The target is a Holliday junction resolvase from Coriobacteriia, possibly a single domain of the protein.

Target sequence: MEGKRNRGEVTAELSEKVWARLCRENALVASEVWVDDASRVDFVAYRPHRPRDRSSNHATAAELESGTFTFVEVKSCMDDFTSGHGRTFEGDENWLVCPLELADSLASKGMLPKGAAVYSPDARGALRKRYDTSEFRQVRVAPAIELIWAMLRRKSSCETGAGFPV

Starting minibinder sequence: GDFMNWIIDVLLDLVDDILRRGKRRLERRPNPEAERVYNQIKAVRRDLRRAKDRDDSRESRRYLQELHDLVDEFLRLLRRSQ

Backbone model:
Amino acid sequence: MEGKRNRGEVTAELSEKVWARLCRENALVASEVWVDDASRVDFVAYRPHRPRDRSSNHATAAELESGTFTFVEVKSCMDDFTSGHGRTFEGDENWLVCPLELADSLASKGMLPKGAAVYSPDARGALRKRYDTSEFRQVRVAPAIELIWAMLRRKSSCETGAGFPV
Amino acid sequence: GDFMNWIIDVLLDLVDDILRRGKRRLERRPNPEAERVYNQIKAVRRDLRRAKDRDDSRESRRYLQELHDLVDEFLRLLRRSQ
Repeated sequence: MEGKRNRGEVTAELSEKVWARLCRENALVASEVWVDDASRVDFVAYRPHRPRDRSSNHATAAELESGTFTFVEVKSCMDDFTSGHGRTFEGDENWLVCPLELADSLASKGMLPKGAAVYSPDARGALRKRYDTSEFRQVRVAPAIELIWAMLRRKSSCETGAGFPV
Repeated sequence: GDFMNWIIDVLLDLVDDILRRGKRRLERRPNPEAERVYNQIKAVRRDLRRAKDRDDSRESRRYLQELHDLVDEFLRLLRRSQ
């Protein structure tokens, strides 16, 4: 029996799709990550830079730093987006995931976040890129080691990604 | 796995630096509670290295989370003595 769709239900549905996709594409994925004292990001994922390019037996902080952090924020509706919270787009790649209706509204109103790609489900339920302002992305400031530490906290759900076997 | 072991190596270097700096602080201003946590960190660090060497990713994750909690507690205790 279908229930009414509310902001919480939309968020949960989008979040399941985000989690599944991030796990397929990344080596480490975490949810509800406090990237500093004030900023919680819905999802953070990490993939190392071309693992096959490394021949060293020892990992270094510099090698970790060269990998890619994807920050993902999920927004269910315009009120959610305009609240001024949960819009931390400070990763190497940044995604806004939202319903198609919201994505189109943001684009038509000139409100697309700078430095992010906007995804929404397609008819089959797969996340599809609708808009992309990633060319305005700023260089990540947060050190990789600090982000990894934050992802591994007990308060976050953290898993190794299936698309990068360990 | 190779990725988790890589992460563990980088994090262990960070923990080693924290322990060295913390030990010097404790030599100047002894704090028995912080010294107890320091020793717990050393024990968990050893266990994490062993789990990594066995390629036991479940144990490695468990020890990583325990290590994280202990390091946070250690730093908190050191800040309280200011």

All structures and effects described here come from computational predictions of the interface, not from measurements.

The first candidate carries V15I in the binder's first helix, where Val15 rests against target Trp149. The substitution is predicted to be harmless but no improvement. Isoleucine meets the same tryptophan, and its extra carbon finds no new partner. The starting design remains the template.

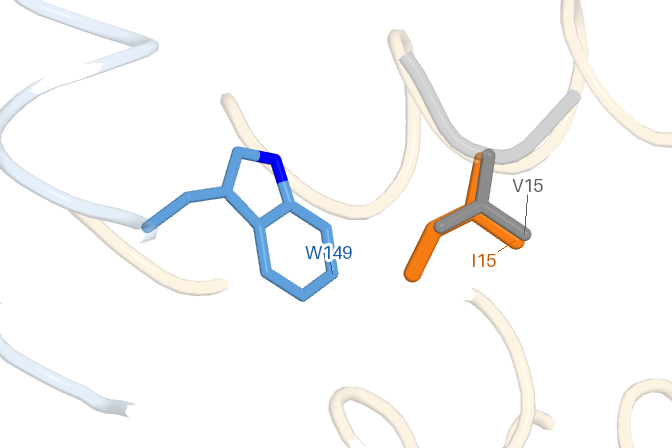
Close-up of V15I with target Trp149, showing the old side chain in gray, the new one in orange and the target in blue. The close-ups each come from a single predicted structure, whose polar contacts are dashed; the text follows the consensus of the predictions, so the two can differ.

I7K and D72G are tested together. Binder Ile7, in the first helix, lies against target Ile148, while Asp72, in the third, grazes target Trp149. This candidate is predicted to bind far worse, and no reliable binding mode emerges. A charge facing a nonpolar surface and a flexible glycine within a helix could each be responsible.

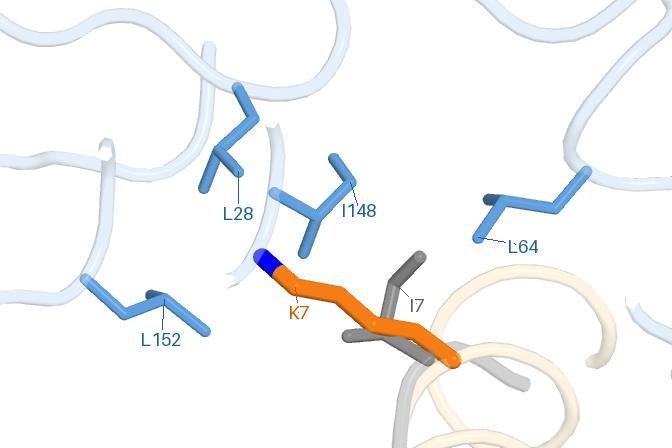
I7K, overlaid on the template's pose, with target Leu28, Leu64, Ile148 and Leu152.

D2T alters a loop residue near the binder's N-terminus that only brushes target Val166. Predicted binding is essentially unchanged. Thr2 has no persistent partner, and binder Trp6 loses touch with target Tyr46 at no evident cost. Position 2 appears peripheral, and the template is retained.

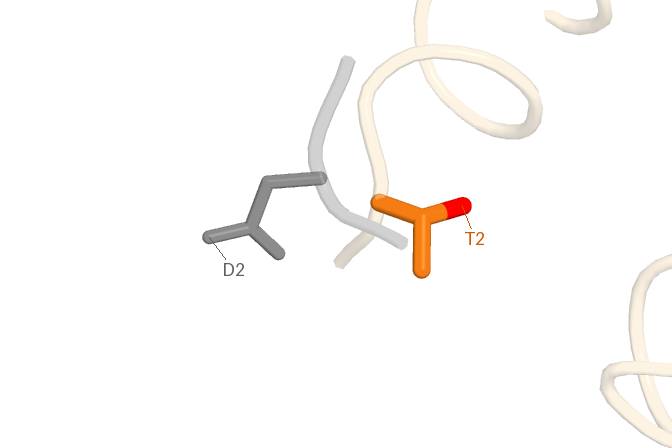
Close-up of D2T, with no target residue near enough to be drawn.

The next candidate pairs F3N with I7E in the first helix. Binder Phe3 nestles among target Ala27, Leu28, Tyr46, Pro48 and Val166, and Ile7 touches target Ile148. The pair is predicted to be very harmful. The model cannot place this binder with confidence, plausibly because polar and charged groups replace the side chains that cover a hydrophobic patch.

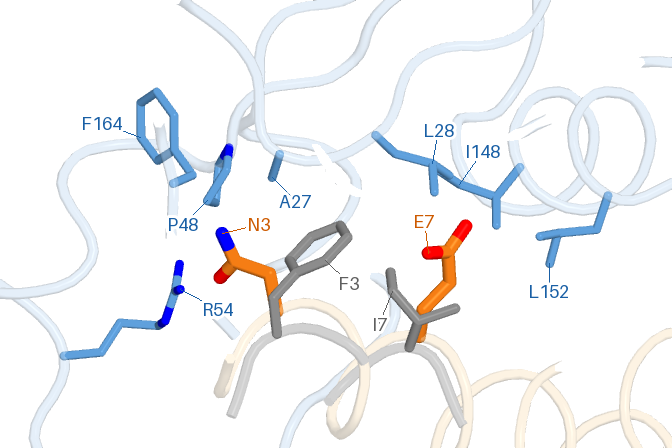
F3N and I7E, overlaid on the template's pose, with target residues including Ala27, Leu28, Ile148 and Phe164.

L64N lies in the binder's third helix, where the leucine makes only glancing contact with target Leu152. The candidate is predicted to bind far better and becomes the template. Asn64 is just as marginal a contact, but the first helix rearranges its packing. Binder Phe3 gains target Phe164, Met4 gains Leu152 and Trp6 gains His58, while binder Ile7, Val10 and Leu11 lose target Ile148, Ala59 and Ile145, respectively. The benefit may come from a change in how the binder seats, since the asparagine's own contacts do not explain it.

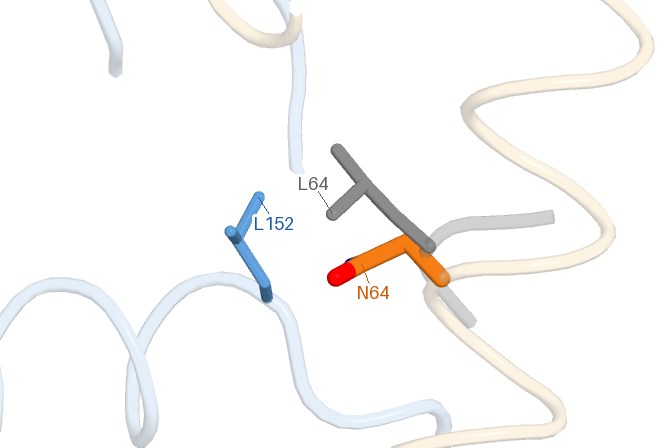
Close-up of L64N with target Leu152.

L14Y and R61W alter one site on each contacting helix. Binder Leu14 touches target Ile145 and Trp149, and Arg61 skims target Thr160. Together they are predicted to be helpful, and both enter the template. Tyr14 keeps the leucine's partners and adds target Glu146, while Trp61 settles against target Leu152. The broad rings probably cover more of the target's helix, though their separate contributions are unknown.

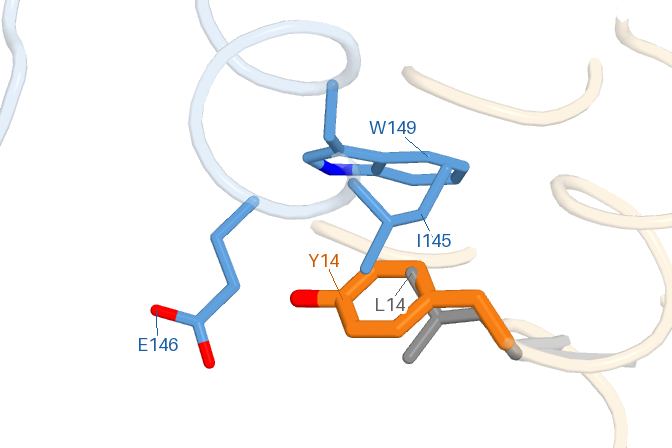
Close-up of L14Y with target Ile145, Glu146 and Trp149.

Next come L11I and D72V. Binder Leu11 leans on target Trp149, and Asp72 now forms a salt bridge with target Arg153. Binding is predicted to be worse. Ile11 still reaches the tryptophan, but Val72 has no lasting contact. Binder Gly1 and Met4 gain backbone hydrogen bonds to target Glu159, whereas binder Trp6 and His68 lose their bonds to the backbone of target Ala59 and Trp149, and Gln65 leaves target Arg154. Removing the charge pair is a plausible cause, as is a shift in packing around the β-branched isoleucine.

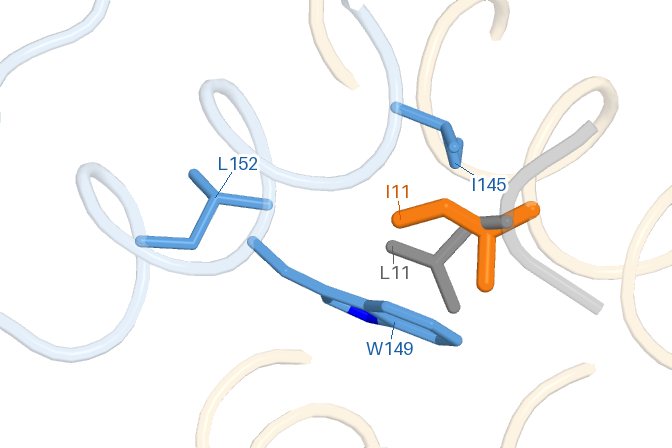
Close-up of L11I with target Ile145, Trp149 and Leu152.

E66W replaces a third-helix glutamate at the fringe of target Arg154. The predicted effect is neutral, so the template stands. Although binder Phe3 picks up target Thr160, Trp66 itself hardly engages the arginine, suggesting that a large ring offers little this far out.

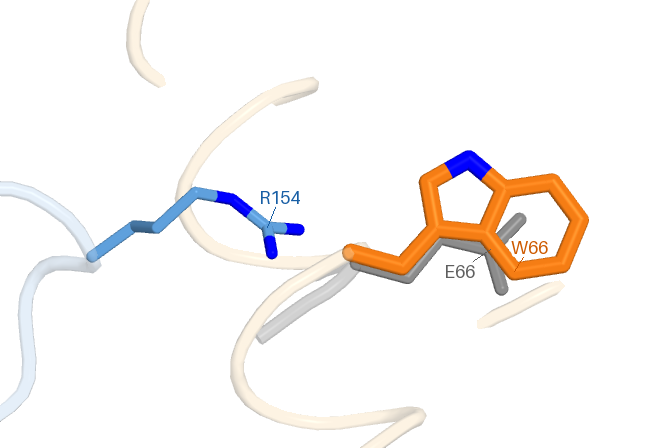
Close-up of E66W with target Arg154.

Another candidate combines D2A and H68D. Binder Asp2 lightly touches target Phe164, while His68 hydrogen-bonds to the backbone of target Trp149 and lies against that residue, Leu152 and Arg153. The combination is predicted to be strongly harmful. Ala2 has no stable partner. Asp68 still touches Trp149 and forms a salt bridge with Arg153, but it lacks the hydrogen bond, and binder Asp72 loses its own bridge to that arginine. Binder Ile7 regains target Ile148, while Trp6 loses its backbone bond to target Ala59. Because position 2 tolerated threonine earlier, H68D is the likelier cause: the new charge pair seems merely to displace an existing one.

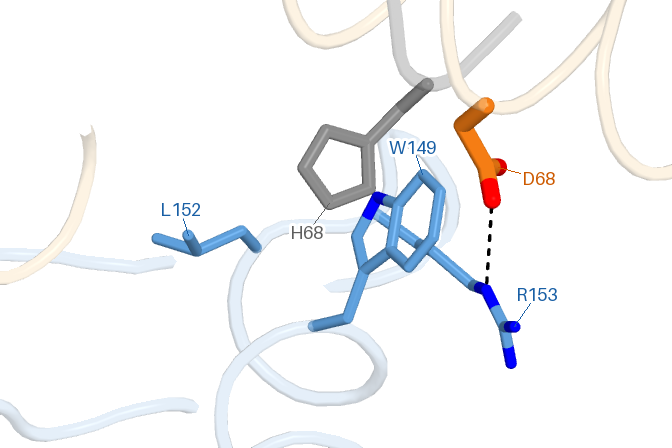
Close-up of H68D with target Trp149, Leu152 and Arg153.

D2E and L11R change binder Asp2, at the edge of target Phe164, and Leu11, which sits against target Trp149. Much worse binding is predicted, with no dependable placement of the binder. D2E is conservative, so suspicion falls on Arg11, which would bring a long, charged side chain into the nonpolar center of the interface.

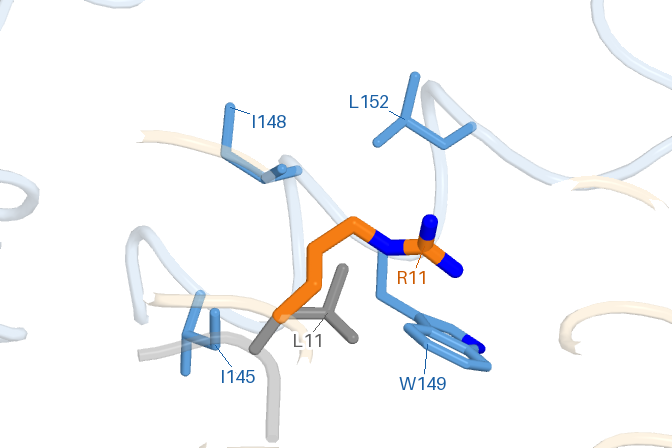
Close-up of L11R with target Ile145, Ile148, Trp149 and Leu152.

D2W is paired with Y14V. Binder Asp2 has only its faint contact with target Phe164, whereas Tyr14 spans target Ile145, Glu146 and Trp149. This candidate is predicted to bind worse. Trp2 finds target Ala27 and Arg54, but Val14 retains only Ile145, and binder His68 loses both its bond to the Trp149 backbone and its contact with target Arg153. Valine is probably too short to stand in for the ring, although an effect of Trp2 cannot be excluded.

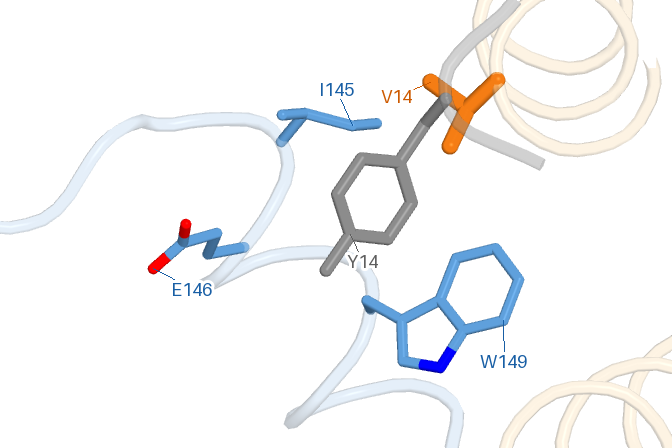
Close-up of Y14V with target Ile145, Glu146 and Trp149.

N64G removes the binder side chain that borders target Leu152. On its own, it is predicted to be very harmful. Gly64 makes no sustained contact. Binder Phe3 gains target Pro48, but binder Met4 and Gln65 lose target Leu152 and Arg154, and Trp6 loses its backbone bond to target Ala59. With asparagine preferred over both leucine and glycine, this site may need a compact polar side chain that preserves the helix and its seating.

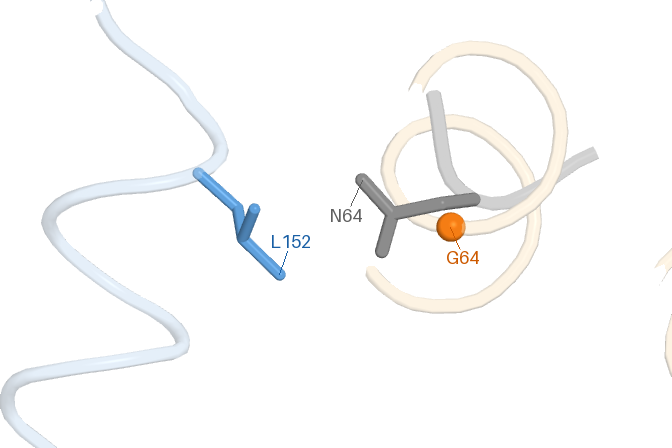
Close-up of N64G with target Leu152.

I7V and V10A shorten two side chains on the binder's first helix. Ile7 is only loosely in touch with target Leu64, Ile148 and Leu152, while Val10 presses against target Ala59, Thr60, Ala61, Leu64 and Ile145. The pair is predicted to be helpful and is carried into the template. Val7 now packs against target Leu64, and Ala10 makes only light contacts. In the third helix, binder Trp61 gains target Lys155, Leu67 gains Trp149, and Asn64 hydrogen-bonds to the backbone of target Leu152, although binder Asp69 loses a salt bridge with target Arg154. Less bulk on one helix may let the other settle closer, but neither substitution can be credited alone.

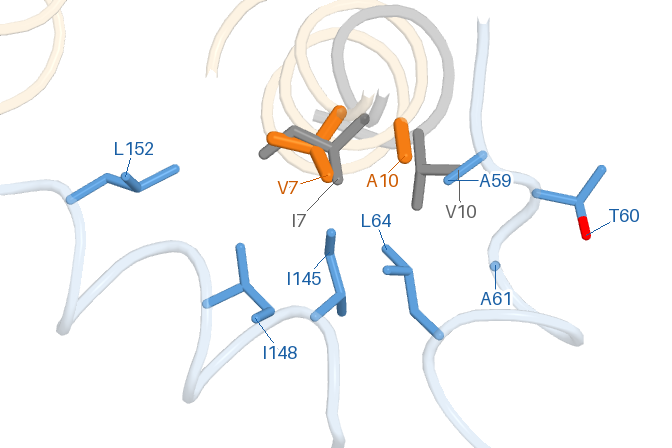
Close-up of I7V and V10A with target residues including Ala59, Leu64, Ile145 and Ile148.

L67F changes a third-helix leucine that adjoins target Trp149. It is predicted to be harmless, with no advantage over the template, and is not kept. Phe67 touches the same tryptophan, so either hydrophobic side chain apparently suffices.

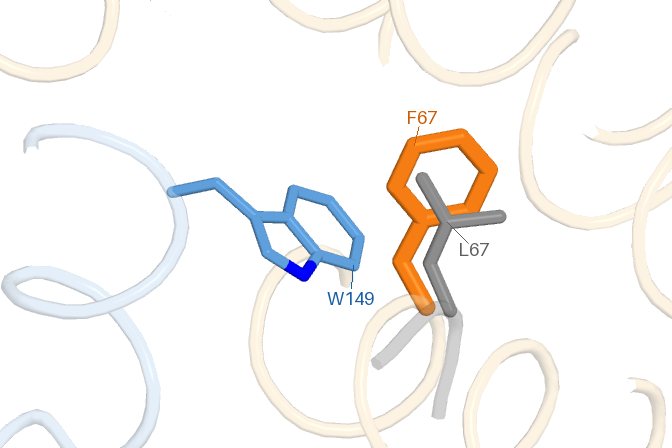
Close-up of L67F with target Trp149.

F3V is combined with V71N. Binder Phe3 now contacts target Ala27, Leu28, Tyr46, Ile148, Thr160 and Phe164, and Val71, in the third helix, abuts target Trp149. The prediction is for worse binding. Val3 reaches only Leu28 and Thr160, Asn71 stays against the tryptophan, and binder Asp9 gains target His58. An underfilled pocket and a polar amide against the indole ring could both contribute.

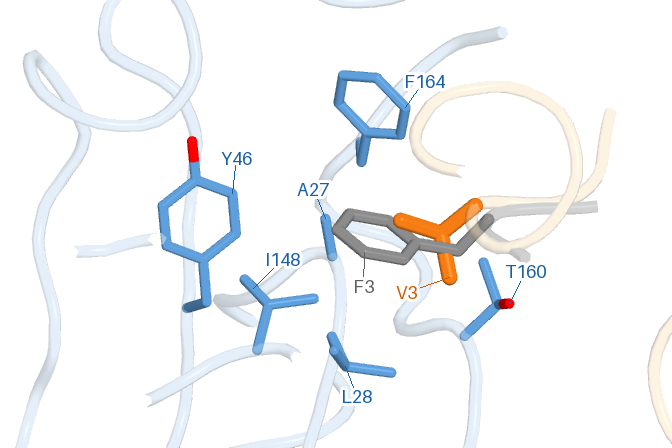
Close-up of F3V with target Ala27, Leu28, Tyr46, Ile148, Thr160 and Phe164.

The best design carries I7V, V10A, L14Y, R61W and L64N. It is predicted to bind far better than the starting design, with a confidently modelled interface.

Final sequence: GDFMNWVIDALLDYVDDILRRGKRRLERRPNPEAERVYNQIKAVRRDLRRAKDRDDSRESWRYNQELHDLVDEFLRLLRRSQ

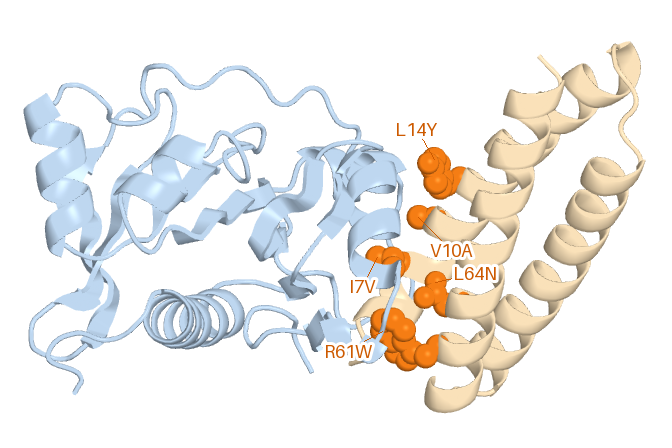
The final complex, with the target in pale blue, the binder in pale orange and the side chains that differ from the start as orange spheres.

The predictions favor a binder that surrounds target Trp149 with nonpolar side chains, here Leu11, Val15, Leu67 and Val71, together with the ring of Tyr14. Isoleucine at 15 or phenylalanine at 67 serves about equally well. Aromatic residues cover the neighboring surfaces: binder Phe3 fills the pocket by target Leu28, Tyr46 and Phe164, Trp6 lies by target Pro48, His58 and Leu64 with a backbone bond to Ala59, and Trp61 covers target Leu152, Lys155 and Cys158. Between them, the small pairing of binder Val7 and Ala10 is preferred.

The favored polar contacts come from the third helix. Binder Asn64 and His68 hydrogen-bond to the backbone of target Leu152 and Trp149, and Asp72 pairs with target Arg153. The clearest single-site preference is for asparagine at binder position 64 over leucine or glycine. On the less certain evidence of paired substitutions, the predictions disfavor charges at binder positions 7 and 11, smaller side chains at 3 and 14, a polar residue at 71, and replacement of His68 or Asp72. Positions 2 and 66 appear to offer little.